Biochemist: The target is 50S ribosomal protein L6: MSKNRFRPVSIPKQVKISVEDSIIKVGGPLGNLERKIGSKVQVVVEQDQIAVKALENTKTAAAQQGTMRSLILNMIDGVVKGFEKTLIIEGTGYRAQMSGAGLQLFLGYSKPKTVAIPKDIKCELKVVKSAEKGDLTYITLKGVDKQKVGDVAALVKKTRKPDPYKHKGVRYADEVLRKKIGKRAVVQA

The starting minibinder is: GPEERARRAARGRAALREYFERLLAEGLRDLTATEAFDLLARDRPELVEDIYVVWSFADVWREYFQ

The predicted pose of the binder on its target:
């Protein structure tokens, strides 16, 4: 039976953590993050580890304990290594560019789609030529906040989801596309 | 208090700027945040123990290396 919520979290030497006014602050080489601490938990910071303690013996406190522990792990990873998500734009004439308002996507619509990029998210664009697929545009989103990176990536993907049989559209770079050999593309029919 | 935290943050930023000016003067211009942090930890270990220095680090690094 797992009791992961009770396990202390190790603090890397590049990371400094402070708890003040029910806010945990986590800093490292790539930036800093803060989160409010749940009302039913206590965060105890020691020299080389952090423990999250439930303040009562209830399901709510146990849930807050596990959630806070997971958030602390993500904050540490974020400020040390960072999080990134890469998307691929595929399709004839499809492209992207950075503009003052954010990421501008030319995806065959009558007007380009624009996704706002928060200032704490770095967006990098790279065009890769492929003899088989034509030009592919890679969009790499980087930041210290795992949730923000994921949320922005999801917004970019939603601008034009790929169809079931072709890769044309916006997909995650690590997305496994459906196999065409041995299967029919019209499964819902 | 708030005033003491502000003074420590300002001192931390000033120390970082002084250190990065030295790195630039020595010709080190294309440092990633991780590389610069590792050099700071090597050269000025007392600074990386100051939580206000660490909290300011990435912002000041961007001023000098981005």
């Amino acid at each position: 039976m797992s009791k992961n919520r009770f396990r202390p979290v190790s603090i890397p030497k590049q990371v400094k953590i402070s708890v003040e006014d029910s806010i945990i602050k986590v800093g490292g080489p790539l930036g800093n993050l803060e989160r409010k601490i749940g009302s039913k938990v206590q965060v105890v910071v020691e020299q080389d580890q952090i423990a999250v303690k439930a303040l009562e013996n209830t399901k709510t406190a146990a849930a807050q304990q596990g959630t806070m522990r997971s958030l602390i792990l993500n904050m540490i990873d974020g400020v040390v290594k960072g999080f990134e998500k890469t998307l691929i734009i595929e399709g004839t004439g499809y492209r992207a560019q950075m503009s003052g308002a954010g990421l501008q996507l030319f995806l065959g619509y009558s007007k380009p789609k624009t996704v706002a990029i928060p200032k704490d998210i770095k967006c990098e664009l790279k065009v890769v030529k492929s003899a088989e697929k034509g030009d592919l545009t890679y969009i790499t989103l980087k930041g210290v906040d795992k949730q923000k990176v994921g949320d922005v990536a999801a917004l970019v993907k939603k601008t034009r989801k790929p169809d079931p049989y072709k890769h044309k559209g916006v997909r995650y770079a690590d997305e496994v596309l459906r196999k065409k050999i041995g299967k029919r593309a019209v499964v819902q029919a | 208090g708030p005033e003491e935290r502000a003074r420590r943050a300002a001192r931390g930023r000033a120390a970082l700027r002084e250190y990065f000016e030295r790195l630039l003067a020595e010709g080190l211009r294309d440092l990633t945040a991780t590389e610069a942090f590792d050099l700071l930890a090597r050269d000025r270990p007392e600074l990386v123990e100051d939580i206000y220095v660490v909290w300011s680090f990435a912002d000041v690094w961007r001023e000098y290396f981005q």

Structural biologist: However plausible they look, all structures and binding effects here are computed, not measured.

Biochemist: Does the binder swap p.Phe37Asp enhance binding to the target?

Structural biologist: No, it sharply reduces predicted binding. Phe37 rests against target Gln14 and Pro29, whereas the variant finds no reliable placement. A short, charged side chain probably cannot replace an aromatic ring against proline. The starting design remains the running best.

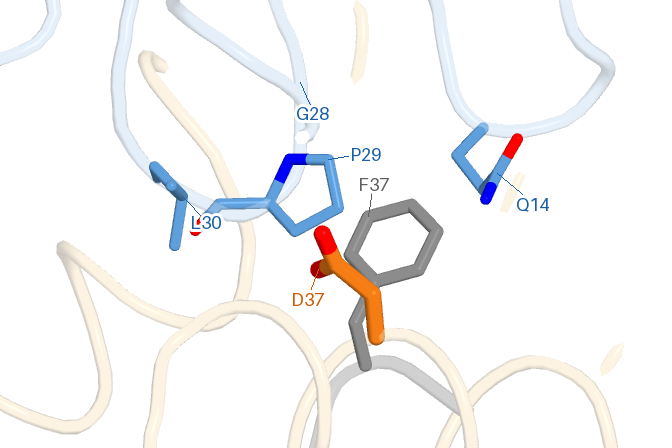
Binder p.Phe37Asp is overlaid on the earlier pose near target Gln14 and Pro29, with the old side chain gray, the new orange and target residues blue. In every panel, a dashed line is a polar contact in that particular model; the discussion ignores those that don't recur across predictions.

Biochemist: Is p.Ala33Pro/p.Thr34Gln/p.Ile51Lys an upgrade or a downgrade?

Structural biologist: A predicted upgrade, and the new running best. Pro33 settles against target Leu30, which alanine only grazes, and the longer Gln34 hydrogen-bonds to target Gln14. Lys51 keeps isoleucine's contact with target Lys16 but loses Ser18. No swap can take sole credit.

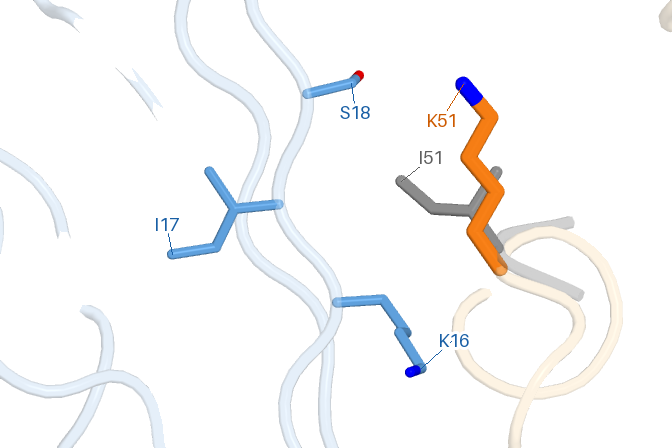
Binder p.Ile51Lys appears beside target Lys16 and Ser18.

Biochemist: Would p.Lys51Ile/p.Val54Thr/p.Trp55Phe likely compromise the binder's hold?

Structural biologist: Yes, severely, in the prediction. These fourth-helix residues normally cover target Lys16, Ser18, Lys25, Gly27 and Gly28, and no convincing complex forms after the swaps. Threonine's hydroxyl may suit valine's snug site poorly, but this round cannot isolate that.

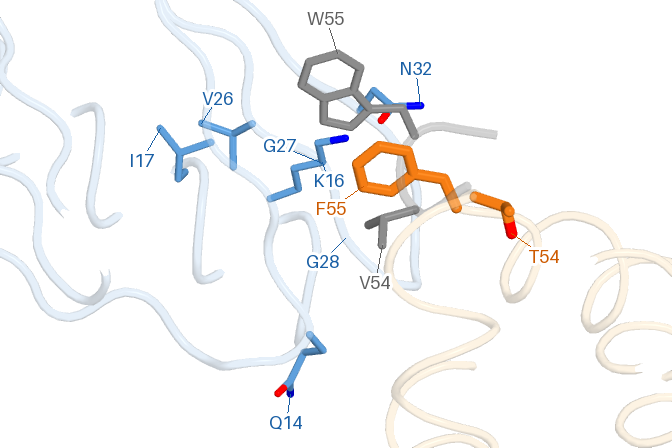
Binder p.Val54Thr/p.Trp55Phe is shown with target Lys16, Gly27 and Asn32.

Biochemist: Does p.Lys51Pro/p.Val54Phe/p.Trp55Phe make this a weaker binder?

Structural biologist: Yes, it is predicted to be weaker. Phe54 reaches further, to target Gln14 and Val15, and Phe55 stays on the strands, but Pro51 lets go of target Lys16 and may disturb its helix. Binder Gln34 also switches its hydrogen bond to the target Val80 backbone, so the cause is unclear.

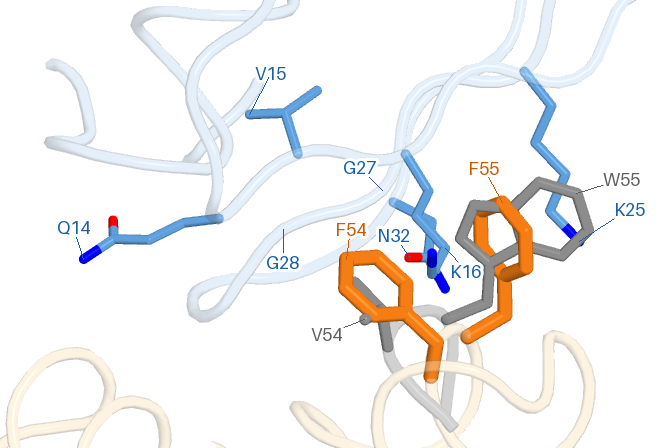
Binder p.Val54Phe/p.Trp55Phe appears near target Gln14, Val15, Lys16 and Asn32.

Biochemist: Claim: p.Arg5Tyr/p.Val48Ile/p.Val54Glu and the running best bind about equally. True or false?

Structural biologist: False; modelled binding is far worse, with no dependable pose. Arg5 and Val48 only brush the target, whereas Val54 nestles against target Lys16 and Gly28. Burying a charge there is my main suspect, even with lysine nearby.

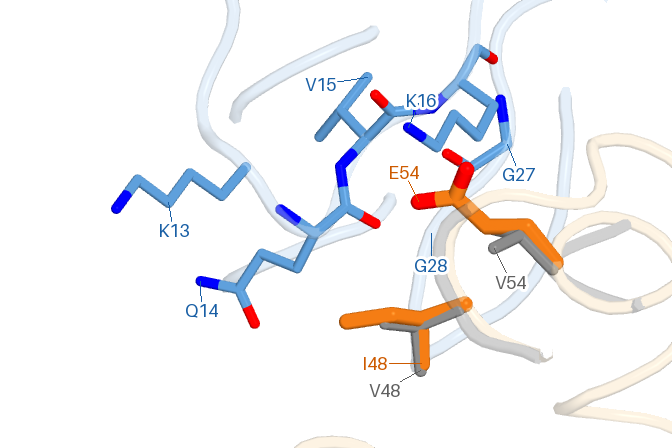
Binder p.Val48Ile/p.Val54Glu is overlaid on the earlier pose near target Lys16 and Gly28.

Biochemist: Does p.Pro33Phe/p.Phe57Glu/p.Ala58Val enhance binding?

Structural biologist: No, predicted binding drops steeply and the placement becomes uncertain. Pro33 and Ala58 normally meet target Leu30, while Phe57 covers target Pro29. Adding bulk and charge around this nonpolar loop plausibly spoils the fit.

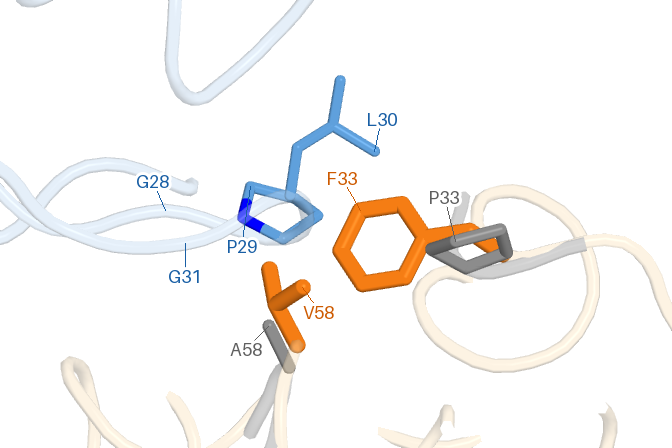
Binder p.Pro33Phe/p.Ala58Val is superimposed on the earlier pose beside target Pro29 and Leu30.

Biochemist: Is p.Arg5Asn/p.Glu49Thr/p.Ala58Ile an upgrade or a downgrade?

Structural biologist: A large predicted downgrade, without a trustworthy complex. Glu49's salt bridge to target Lys16 is removed, and branched isoleucine may crowd target Leu30 where alanine fits. Either could matter.

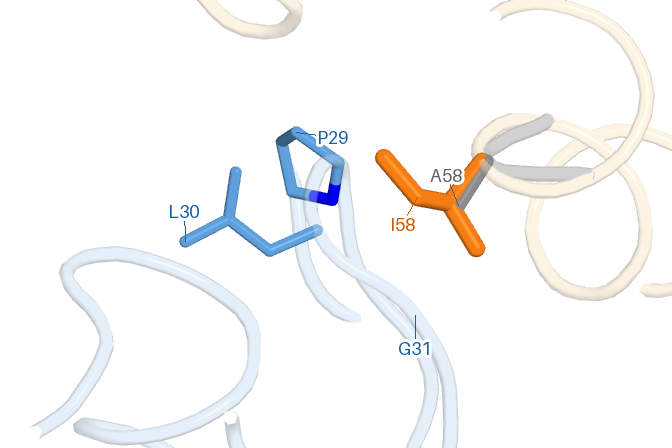
Binder p.Ala58Ile is overlaid on the earlier pose near target Leu30 and Gly31.

Biochemist: Would p.Trp55Phe alone compromise the hold?

Structural biologist: Unlikely; the hold is predicted to tighten, making this the running best. Phenylalanine gives up tryptophan's hydrogen bond to the target Lys16 backbone, but lies against Lys16, Ser18, Lys25 and Gly27 and keeps the backbone bond to target Asn32. Binder Lys51 gains a hydrogen bond to target Ser18, and binder Val54 reaches target Gly27. The smaller ring may seat the helix better, which points to the accompanying swaps in its earlier losses.

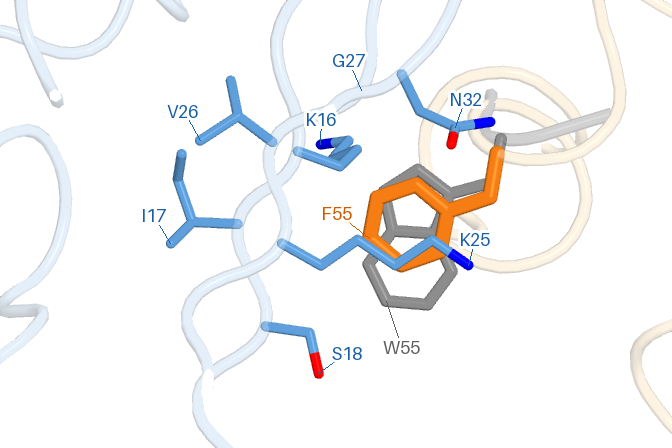
Binder p.Trp55Phe is shown among target Lys16, Ser18, Lys25, Gly27 and Asn32.

Biochemist: Does p.Gly12Ala/p.Asp38Glu/p.Ser56Gly make this a weaker binder?

Structural biologist: No, a stronger one by prediction, and it becomes the running best. None of these positions steadily touches the target, before or after. Binder Gln34 trades target Gln14 for the Val80 backbone, while binder Arg5 and Lys51 lose polar links to target Glu20 and Ser18. The contacts don't explain the gain.

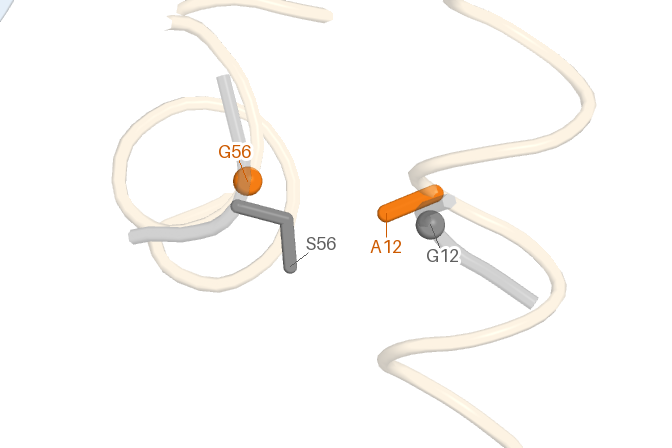
Binder p.Gly12Ala/p.Ser56Gly is shown with no target residue close enough to draw.

Biochemist: Claim: p.Glu49Gln/p.Lys51Gln/p.Ala58Met binds about as well as the running best. True or false?

Structural biologist: False; it is predicted to bind worse. Both glutamines preserve their predecessors' contact with target Lys16. Met58 extends beyond target Leu30 to Gly31, and binder Gln34 loses its bond to target Val80.

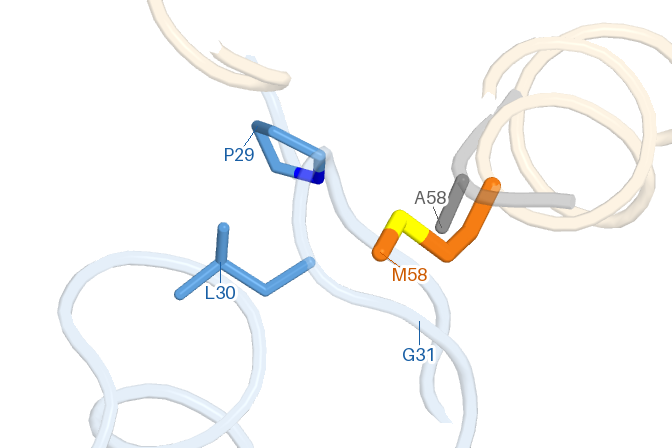
Binder p.Ala58Met appears beside target Leu30 and Gly31.

Biochemist: Does p.Phe57Leu enhance binding?

Structural biologist: No, it reduces computed binding. Leucine still meets target Pro29, but binder Val54 slips off target Gly27, and a regained salt bridge from binder Arg5 to target Glu20 doesn't compensate. A flat aromatic face probably suits proline better than a branched chain does.

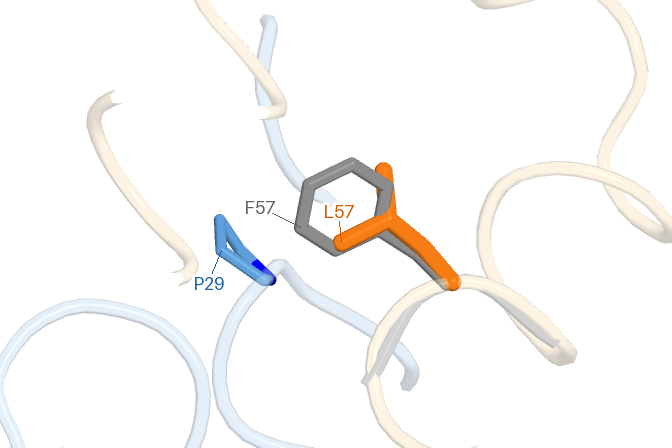
Binder p.Phe57Leu is shown against target Pro29.

Biochemist: Is p.Val48Glu an upgrade or a downgrade?

Structural biologist: A predicted downgrade. Val48, in the third helix, skims target Lys16, while glutamate lies against target Lys13 instead. No salt bridge appears, so the new charge may earn little in return.

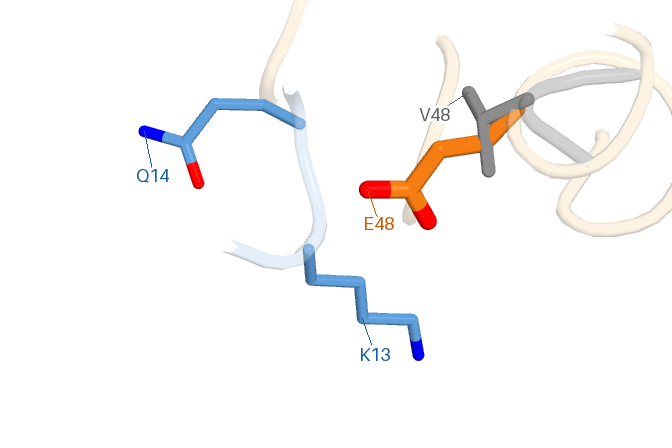
Binder p.Val48Glu appears near target Lys13 and Gln14.

Biochemist: Would p.Phe57Tyr likely compromise the hold?

Structural biologist: Unlikely; the modelled hold stays about the same. Tyrosine covers target Pro29 as phenylalanine does, supporting the idea that the ring is what matters. The running best keeps Phe57.

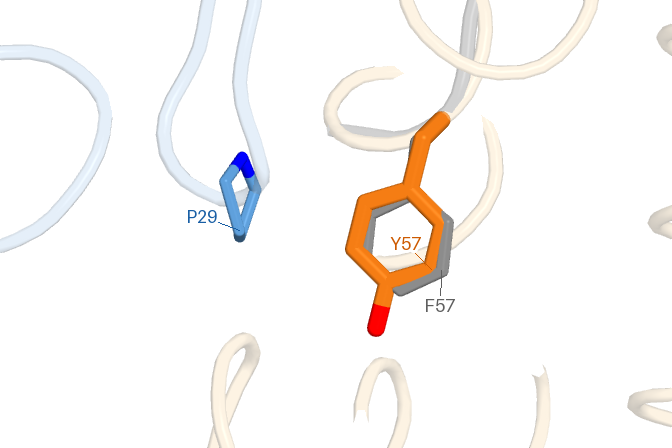
Binder p.Phe57Tyr is shown beside target Pro29.

Biochemist: Does p.Phe37Ile/p.Glu49Arg/p.Phe55Met make this a weaker binder?

Structural biologist: Yes, far weaker in the prediction, with no settled pose. It removes the ring against target Gln14 and Pro29 and the ring on the strands, while putting positive charge near target Lys16. The lost rings seem likelier culprits, since Glu49 now makes only a glancing contact.

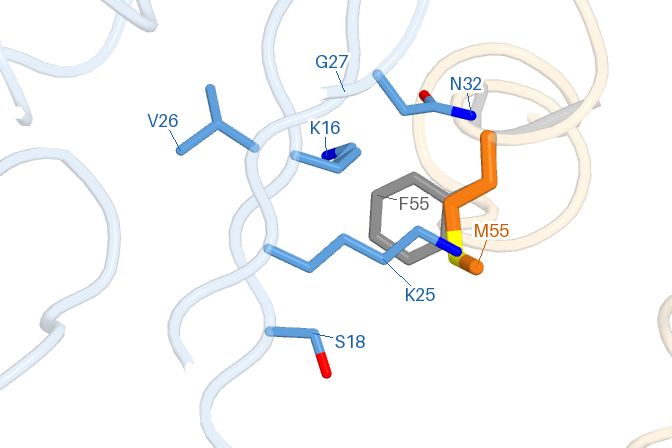
Binder p.Phe55Met appears among target Lys16, Lys25, Gly27 and Asn32.

Biochemist: Claim: p.Phe55Lys and the running best bind about equally. True or false?

Structural biologist: False; expected binding is far worse, and no credible complex emerges. Phe55 lies over target Gly27, between Lys16 and Lys25. Glycine leaves room for a flat ring, and lysine stems offer nonpolar surface. Another lysine probably fills that space poorly and repels those neighbours.

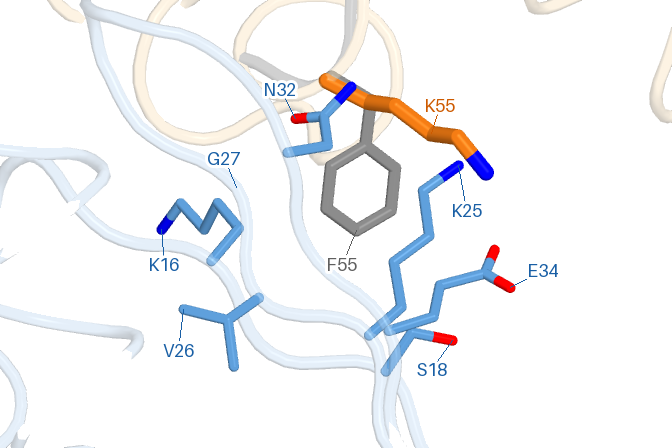
Binder p.Phe55Lys is overlaid on the earlier pose near target Lys16, Lys25 and Gly27.

Biochemist: Does p.Glu49Ile/p.Val54Arg/p.Phe55Leu enhance binding?

Structural biologist: No, it greatly reduces predicted binding, leaving no reliable placement. Val54 and Phe55 both press on target Lys16 and Gly27. Arginine brings bulk and like charge, leucine lacks the flat face, and a nearby acid disappears; their shares can't be separated.

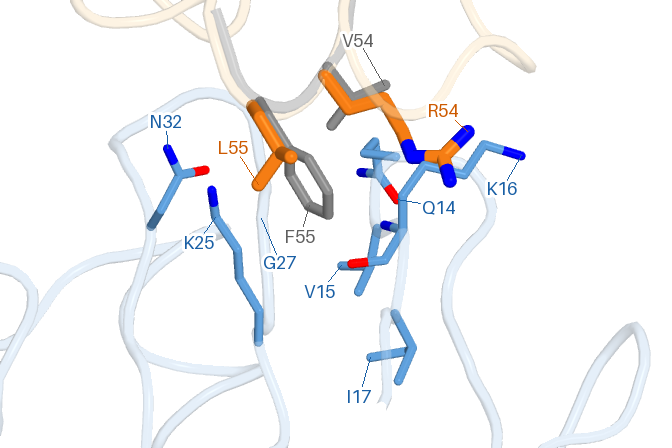
Binder p.Val54Arg/p.Phe55Leu is superimposed on the earlier pose beside target Lys16, Lys25 and Gly27.

Biochemist: Is p.Ala58Met alone an upgrade or a downgrade?

Structural biologist: A predicted downgrade. Methionine again adds target Gly31 to the Leu30 contact, and binder Gln34 again loses target Val80. This swap suffices for that loss without the earlier glutamines, perhaps because its bulk nudges the binder aside.

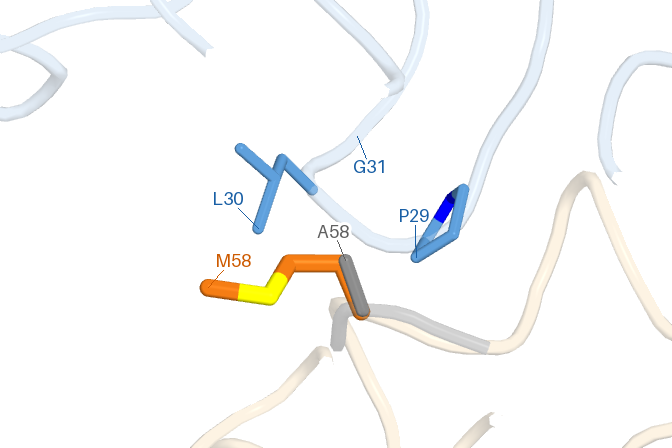
Binder p.Ala58Met is shown with target Pro29, Leu30 and Gly31.

Biochemist: Which design is best overall?

Structural biologist: The one carrying p.Gly12Ala/p.Ala33Pro/p.Thr34Gln/p.Asp38Glu/p.Ile51Lys/p.Trp55Phe/p.Ser56Gly. It has a confidently modelled interface and is predicted to bind far better than the start: GPEERARRAARARAALREYFERLLAEGLRDLTPQEAFELLARDRPELVEDKYVVFGFADVWREYFQ

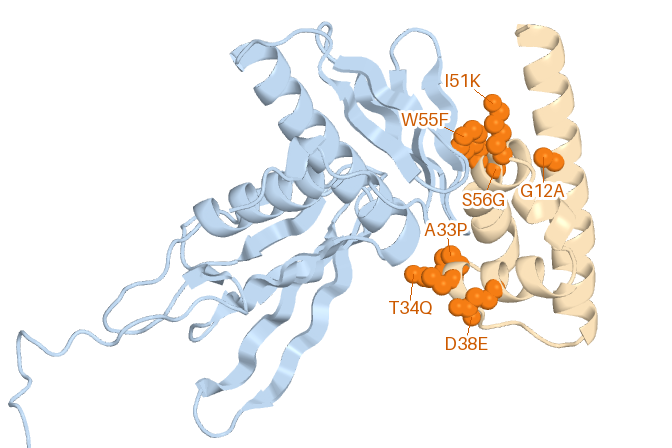
The whole final complex shows the target pale blue and the binder pale orange, with side chains that differ from the start as orange spheres.

Biochemist: What does this target want from a binder?

Structural biologist: The predictions favor close, largely nonpolar packing on its strands and adjoining loop. On the strands, that means binder Phe55 over target Gly27, between Lys16 and Lys25, with compact binder Val54 alongside and binder Lys51 against target Lys16. At the loop, they favor aromatic rings at binder positions 37 and 57 around target Pro29, and small residues, Pro33 and Ala58, against target Leu30. Binder Gln34 adds a hydrogen bond to the target Val80 backbone, though it arrives together with Pro33 and Lys51, so their separate value is unknown.

They disfavor aspartate at binder position 37, glutamate at 48, lysine at 55, leucine at 57 and methionine at 58. Charge at 54 also looks unfavorable, but is seen only in combinations. Touching more of the target does not by itself improve predicted binding.